Ranking minibinder variants against PSPTO_4420

A phenylalanine at the start of a helix is the landmark of this site on PSPTO_4420, a UPF0102 protein from Pseudomonas syringae pv. tomato. A 79-residue minibinder meets that helix and the neighbouring loops, mainly through its own first and third helices. All structures and binding effects here are computed, not measured.

Target sequence: MIPRSTRQQAGREAEAFALQFLQQQGLRLIEQNWLCKRGELDLVMLDGDTVVFVEVRYRRHCGWGGAVESVDFRKQGKLVTAAQLFLQQVSCWADYPCRFDVIAIEGSPGSFDGSTVPLNWIKSAFDS

Starting binder: NRRRGKGPPLRPAVVARAHHLARFFWFRVRREYERTGNEDLIRAFEKFARQVDQAIEDGDADALSQALEDLTDDLDAIQ

This is the structural model for those sequences.
């Protein structure tokens, strides 16, 4: 098998950059890469009294529609279902309000070393 | 009709989240139905909405989670 390690590494680097960015904004990490039968949650953060489920989107070179392209209907459904399972299974968070954010990052692997990387933080991305 | 539930009422945050998720799915299922004309989408959402209402009435958080899982499965099967 020829692994897709460069793309996988770029995705992990983008996620690490998003996490550091959010921590600089005052959010605290609750969980990372939480897996359940219904999907994976990239980042689960605490913003004050709100649990924030953050989907990290990374594209090396996508143009306007790539990184901020609408998350397709079925993937959004799987994400909110996984979030519900998280809140129910990790019961200390069950009473917290929650929201879903998207962080869209465009750039080359290895460019995630500073605060100047293009990043679009879409708060409450699933509220409609 | 008085209390028909089996357990204690779900906590307000859980109920609010359930209502939010129902609106989330309705908006998206309706839009997909408008694009495709596939009535199975509407039937899947209607089943889900009934399950959510019943879970809230019963105070049954597990039934709420099951309703979400069932909807996810139903939507995957339609595509």

Each round mutates the working design, meaning the best binder so far, and is judged against it.

1. Arg17, on binder helix 1, lies against target Leu87 and hydrogen-bonds to Gln84 and the Ala94 backbone. Does R17H improve or worsen binding? Prediction: It worsens it greatly, and Arg17 stays. The variant cannot be placed reliably on the target. Histidine is probably too short to span arginine's partners.

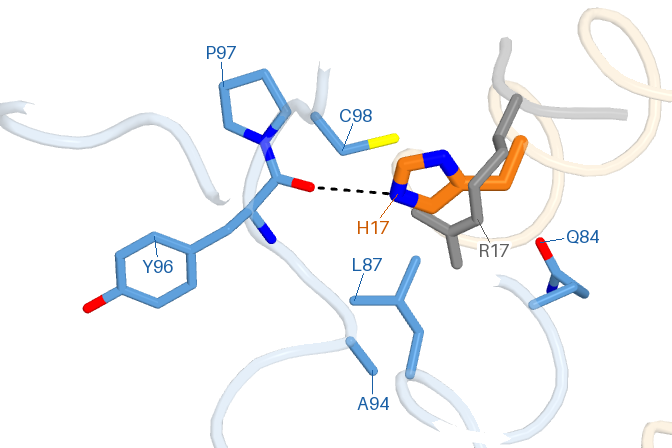
R17H near target Gln84, Leu87 and Ala94, with the old side chain gray, the new one orange and target residues blue. The close-ups each come from a single predicted structure, whose polar contacts are dashed; only those that persist from model to model count as bonds in the text.

2. Ala61, on binder helix 3, only grazes target Gln88. Gain, loss or no change from A61E? Prediction: A large gain, and A61E enters the working design. Glu61 rests against Gln88 and hydrogen-bonds to target Gln84, as binder Ser65 now does too, although binder Glu69 leaves target Leu85. The longer, polar side chain seems to engage glutamines that alanine can hardly reach.

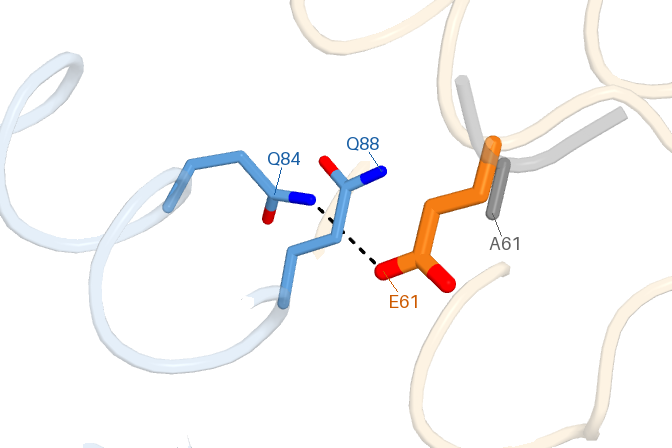
A61E beside target Gln84 and Gln88.

3. Binder His20 brushes target Asp127, and binder Asp62 hydrogen-bonds to target Gln88. Binder Arg28 leans on target Phe73 and hydrogen-bonds to Gln76 and the Phe126 backbone. What does H20S/R28V/D62S do to affinity? Prediction: It lowers it, so none is kept. Val28 touches Phe73 and Gln76 without hydrogen bonds, and neither serine holds a contact. Lost polar interactions may be responsible, but the mutations cannot be judged separately.

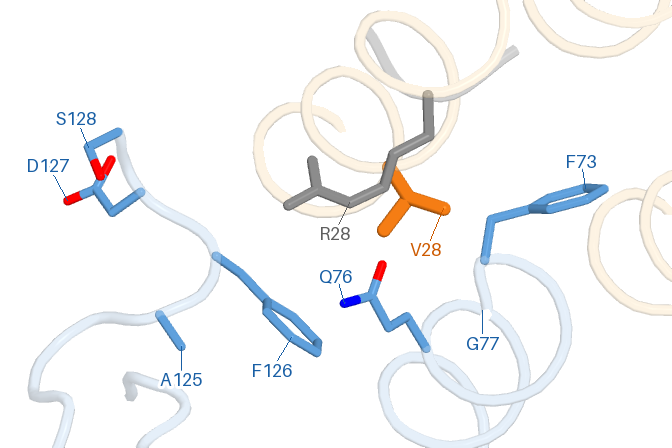
R28V with target Phe73, Gln76 and Phe126.

4. Glu69, on binder helix 3, lies along target Arg38 and forms a salt bridge with it. Is binding better or worse with E69L? Prediction: Much better, and E69L is carried forward. Leu69 nestles among target Arg38, Thr81 and Leu85. Covering their nonpolar atoms is apparently worth more than the salt bridge, perhaps because binder Asp73 already pairs with that arginine.

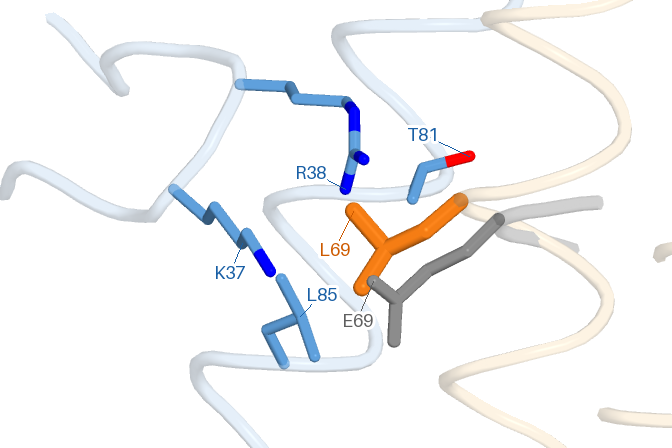
E69L among target Lys37, Arg38, Thr81 and Leu85.

5. Phe27, on binder helix 1, has no lasting contact with the target. Gain, loss or no change from F27N? Prediction: Essentially no change, and Phe27 stays. Asn27 finds no partner either, which probably explains the tie.

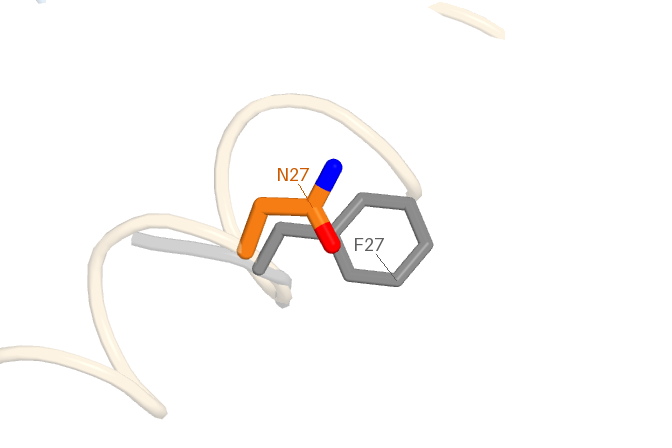
F27N, with no target residue close enough to draw.

6. Binder Leu69 touches target Arg38, Thr81 and Leu85. What does L69Y do to affinity? Prediction: It lowers it, so leucine remains. Tyr69 keeps Arg38 and Leu85 but trades Thr81 for target Lys37, while binder Ser65 loses its hydrogen bond to target Gln84. The ring may be too bulky to settle where leucine does.

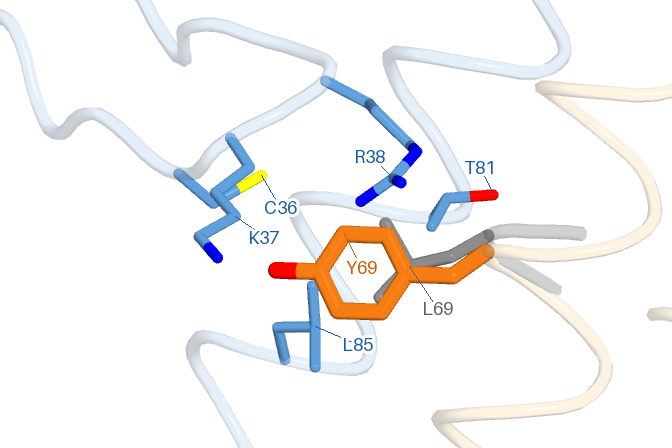
L69Y with target Lys37, Arg38, Thr81 and Leu85.

7. Arg28, on binder helix 1, meets target Phe73 and hydrogen-bonds to Gln76 and the Phe126 backbone. Does R28E improve or worsen binding? Prediction: It worsens it and is set aside. Glu28 retains only Phe73. It gives up the hydrogen bonds without adding nonpolar contact, and its charge may be unwelcome near target Asp127.

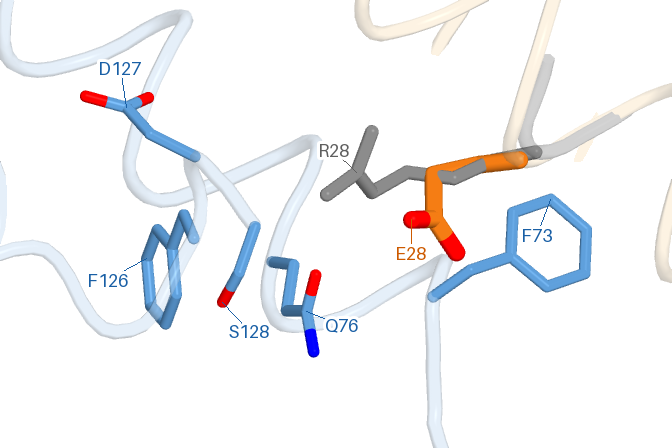
R28E near target Phe73, Gln76, Phe126 and Asp127.

8. Binder Arg17 contacts target Gln84, Leu87 and Ala94; binder Phe25 covers target Gly77 and Val80; binder Glu61 engages target Gln84 and Gln88. Gain, loss or no change from R17I/F25S/E61L? Prediction: A large loss, and the working design stands. No dependable model of the complex emerges. Rounds 1 and 2 suggest that removing Arg17 and Glu61 is costly, though F25S may contribute.

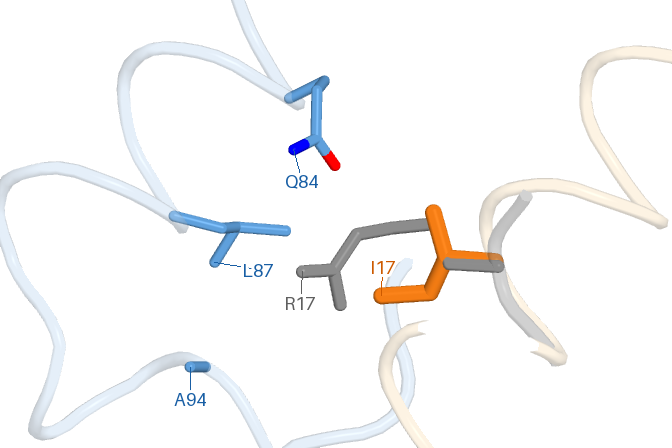
R17I overlaid on the working design's pose, with target Gln84, Leu87 and Ala94.

9. Phe24, on binder helix 1, sits against target Gln76 and Val80. What does F24I do to affinity? Prediction: It leaves it about the same, so the variant is not adopted. Ile24 contacts target Phe100 and Phe126 instead. Helix 1 picks up other contacts while helix 3 sheds some, and these shifts may cancel.

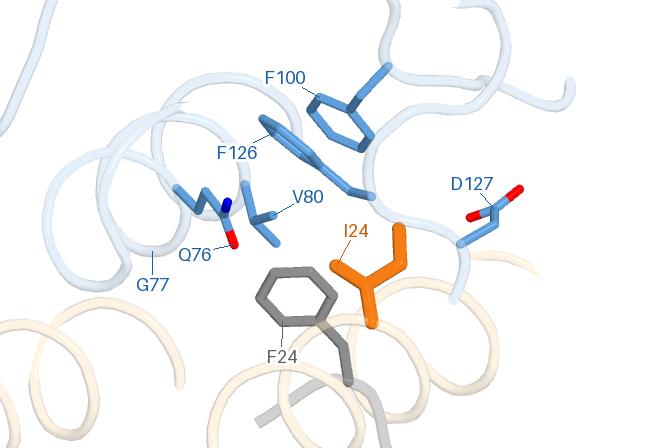
F24I among target Gln76, Val80, Phe100 and Phe126.

10. Binder Phe24 touches target Gln76 and Val80, binder Phe25 covers target Gly77 and Val80, and binder Arg28 reaches target Phe73, Gln76 and Phe126. Does F24I/F25L/R28I improve or worsen binding? Prediction: It improves it, and all three join the working design. Ile24 meets target Phe100, Leu25 meets Val80, and Ile28 fits against Phe73, Gln76 and Phe126. Binder Leu21 adds target Gln84 and Phe100, and binder His20 hydrogen-bonds to the target's Cys98 backbone. Compact aliphatic side chains may seat helix 1 closer to the target's strands. F24I alone is neutral, and the other mutations' shares are unknown.

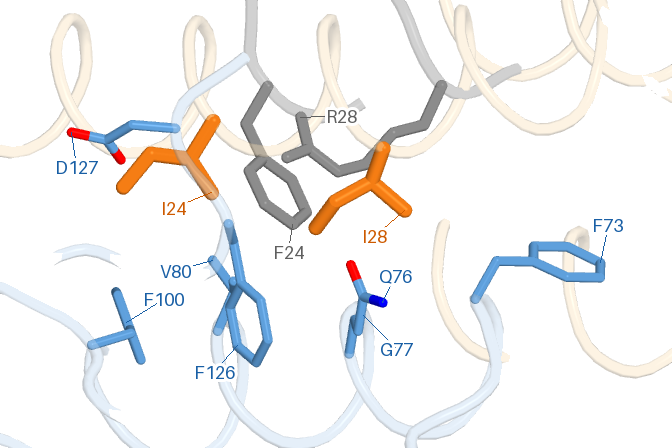
R28I and F24I with target Phe73, Gln76, Phe100 and Phe126.

11. Binder Phe27 now rests on target Asp127 and Ser128. Gain, loss or no change from F27N in this setting? Prediction: No real change, and Phe27 is retained. Asn27 hydrogen-bonds to the Asp127 backbone, possibly offsetting the loss of the ring and of the contacts from binder Ile28 and Arg31 to target Phe126.

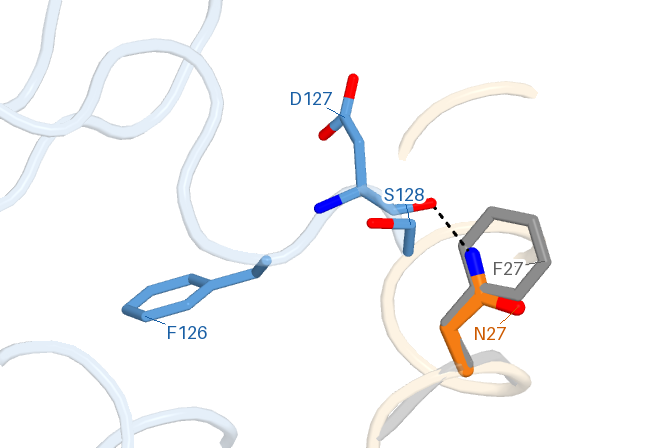
F27N beside target Phe126, Asp127 and Ser128.

12. Binder Arg17 still links target Gln84, Leu87 and the Ala94 backbone. What does R17K do to affinity? Prediction: It lowers it, so arginine stays. Lys17 touches target Leu87 and Cys98 and hydrogen-bonds to the Ala94 and Tyr96 backbones, but misses Gln84. Positive charge seems insufficient: arginine's long, forked side chain may bridge these partners as neither lysine nor histidine can.

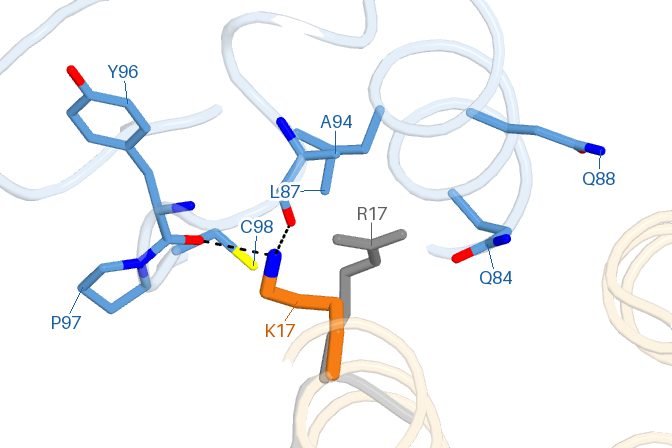
R17K with target Gln84, Leu87, Ala94, Tyr96 and Cys98.

13. Binder Phe27 lies against target Asp127 and Ser128. Does F27E improve or worsen binding? Prediction: Neither; it looks neutral and is not kept. Glu27 merely skims target Phe126, suggesting that the ring's contacts are worth little.

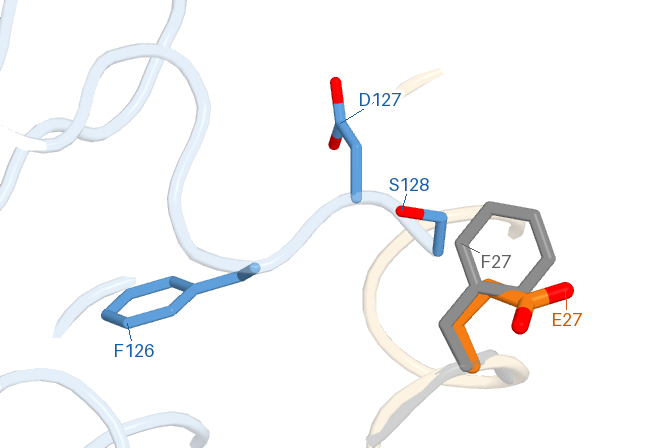
F27E near target Phe126, Asp127 and Ser128.

14. Binder Leu25 touches target Val80, binder Arg31 hydrogen-bonds to target Gln76 and the Phe126 and Ser128 backbones, and binder Asp62 bonds to target Gln88. Gain, loss or no change from L25Y/R31M/D62T? Prediction: A loss, and the set is dropped. Tyr25 covers target Gly77 and Val80, and Thr62 keeps the Gln88 bond, but Met31 has no stable partner. Losing arginine's hydrogen bonds is a plausible cause, as is tyrosine's bulk; neither is tested alone.

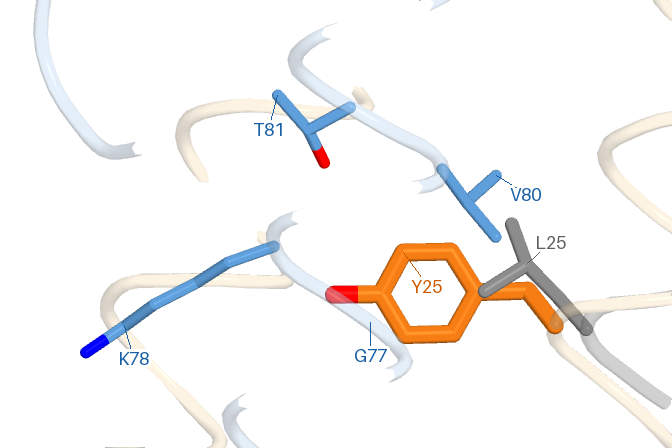
L25Y with target Gly77, Lys78, Val80 and Thr81.

15. Asp62, on binder helix 3, hydrogen-bonds to target Gln88. What does D62N do to affinity? Prediction: It leaves it roughly unchanged, and Asp62 remains. Asn62 preserves the bond, so the charge appears unnecessary.

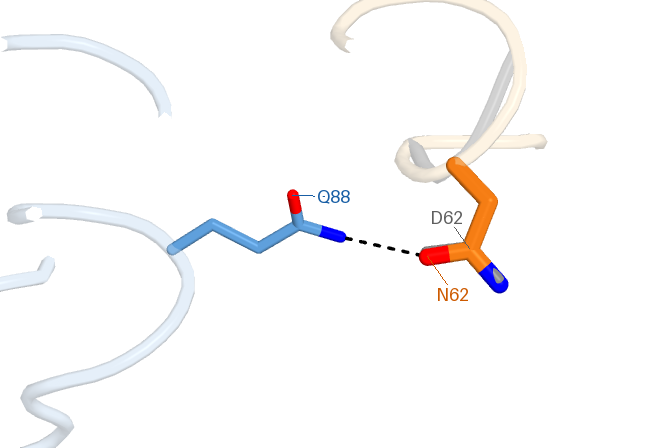
D62N beside target Gln88.

16. Arg11, in the loop before binder helix 1, forms a salt bridge with target Asp95. Is binding better or worse with R11K? Prediction: Neither, and Arg11 stays. Lys11 makes the same bridge, so either positive side chain seems to serve.

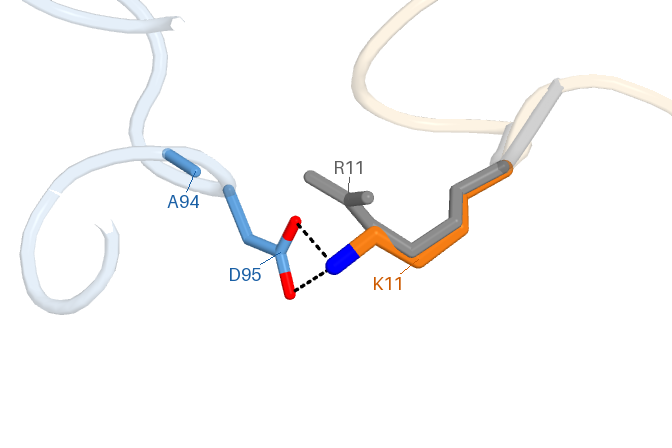
R11K near target Ala94 and Asp95.

17. Binder Arg11 pairs with target Asp95, binder His20 touches target Cys98 and bonds to its backbone, and binder Phe27 meets target Asp127 and Ser128. Gain, loss or no change from R11S/H20R/F27R? Prediction: A loss, and none is adopted. Ser11 scarcely reaches Asp95. Arg20 keeps the backbone bond and forms a salt bridge with Asp127, whose backbone bonds to Arg27. Binder Arg31 loses its bonds to target Gln76 and Phe126. Those losses and the missing Asp95 bridge may outweigh the additions, though no single mutation can be blamed.

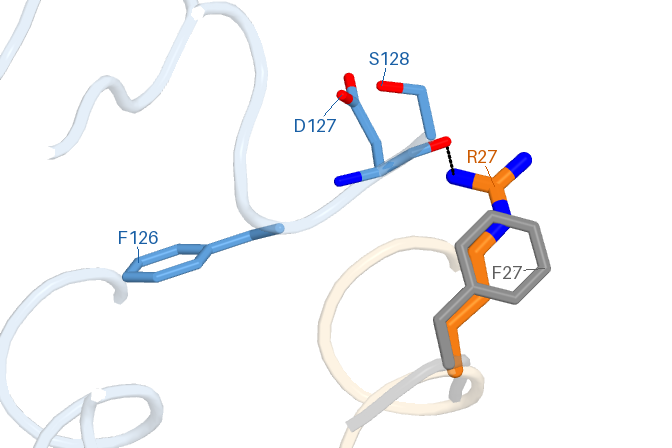
F27R with target Phe126, Asp127 and Ser128.

The best design of the series carries F24I/F25L/R28I/A61E/E69L. It is predicted to bind far better than the start, with a confidently modelled interface.

Final binder: NRRRGKGPPLRPAVVARAHHLARILWFIVRREYERTGNEDLIRAFEKFARQVDQAIEDGDEDALSQALLDLTDDLDAIQ

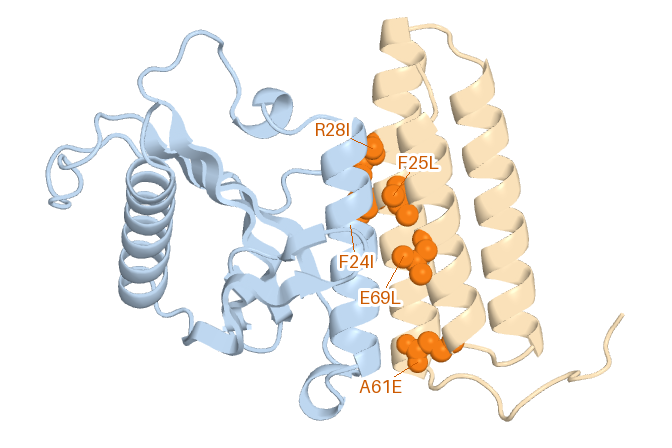
The final complex, with the target pale blue, the binder pale orange and side chains that differ from the start as orange spheres.

On binder helix 1, the predictions favor arginine at 17, bridging target Gln84 and the Ala94 backbone. They also favor aliphatic side chains at binder 24, 25 and 28, taken as a set, against target Phe73, Val80, Phe100 and Phe126. Binder Arg31 may be worth keeping, though the evidence is indirect. On helix 3, they favor glutamate at 61 for target Gln84 and Gln88, and leucine at 69 for the patch around target Arg38 and Thr81. Binder position 27 is tolerant, 11 accepts arginine or lysine, and 62 accepts aspartate or asparagine. The predicted choices to avoid in the binder are histidine or lysine at 17, glutamate at 28, alanine at 61, and glutamate or tyrosine at 69.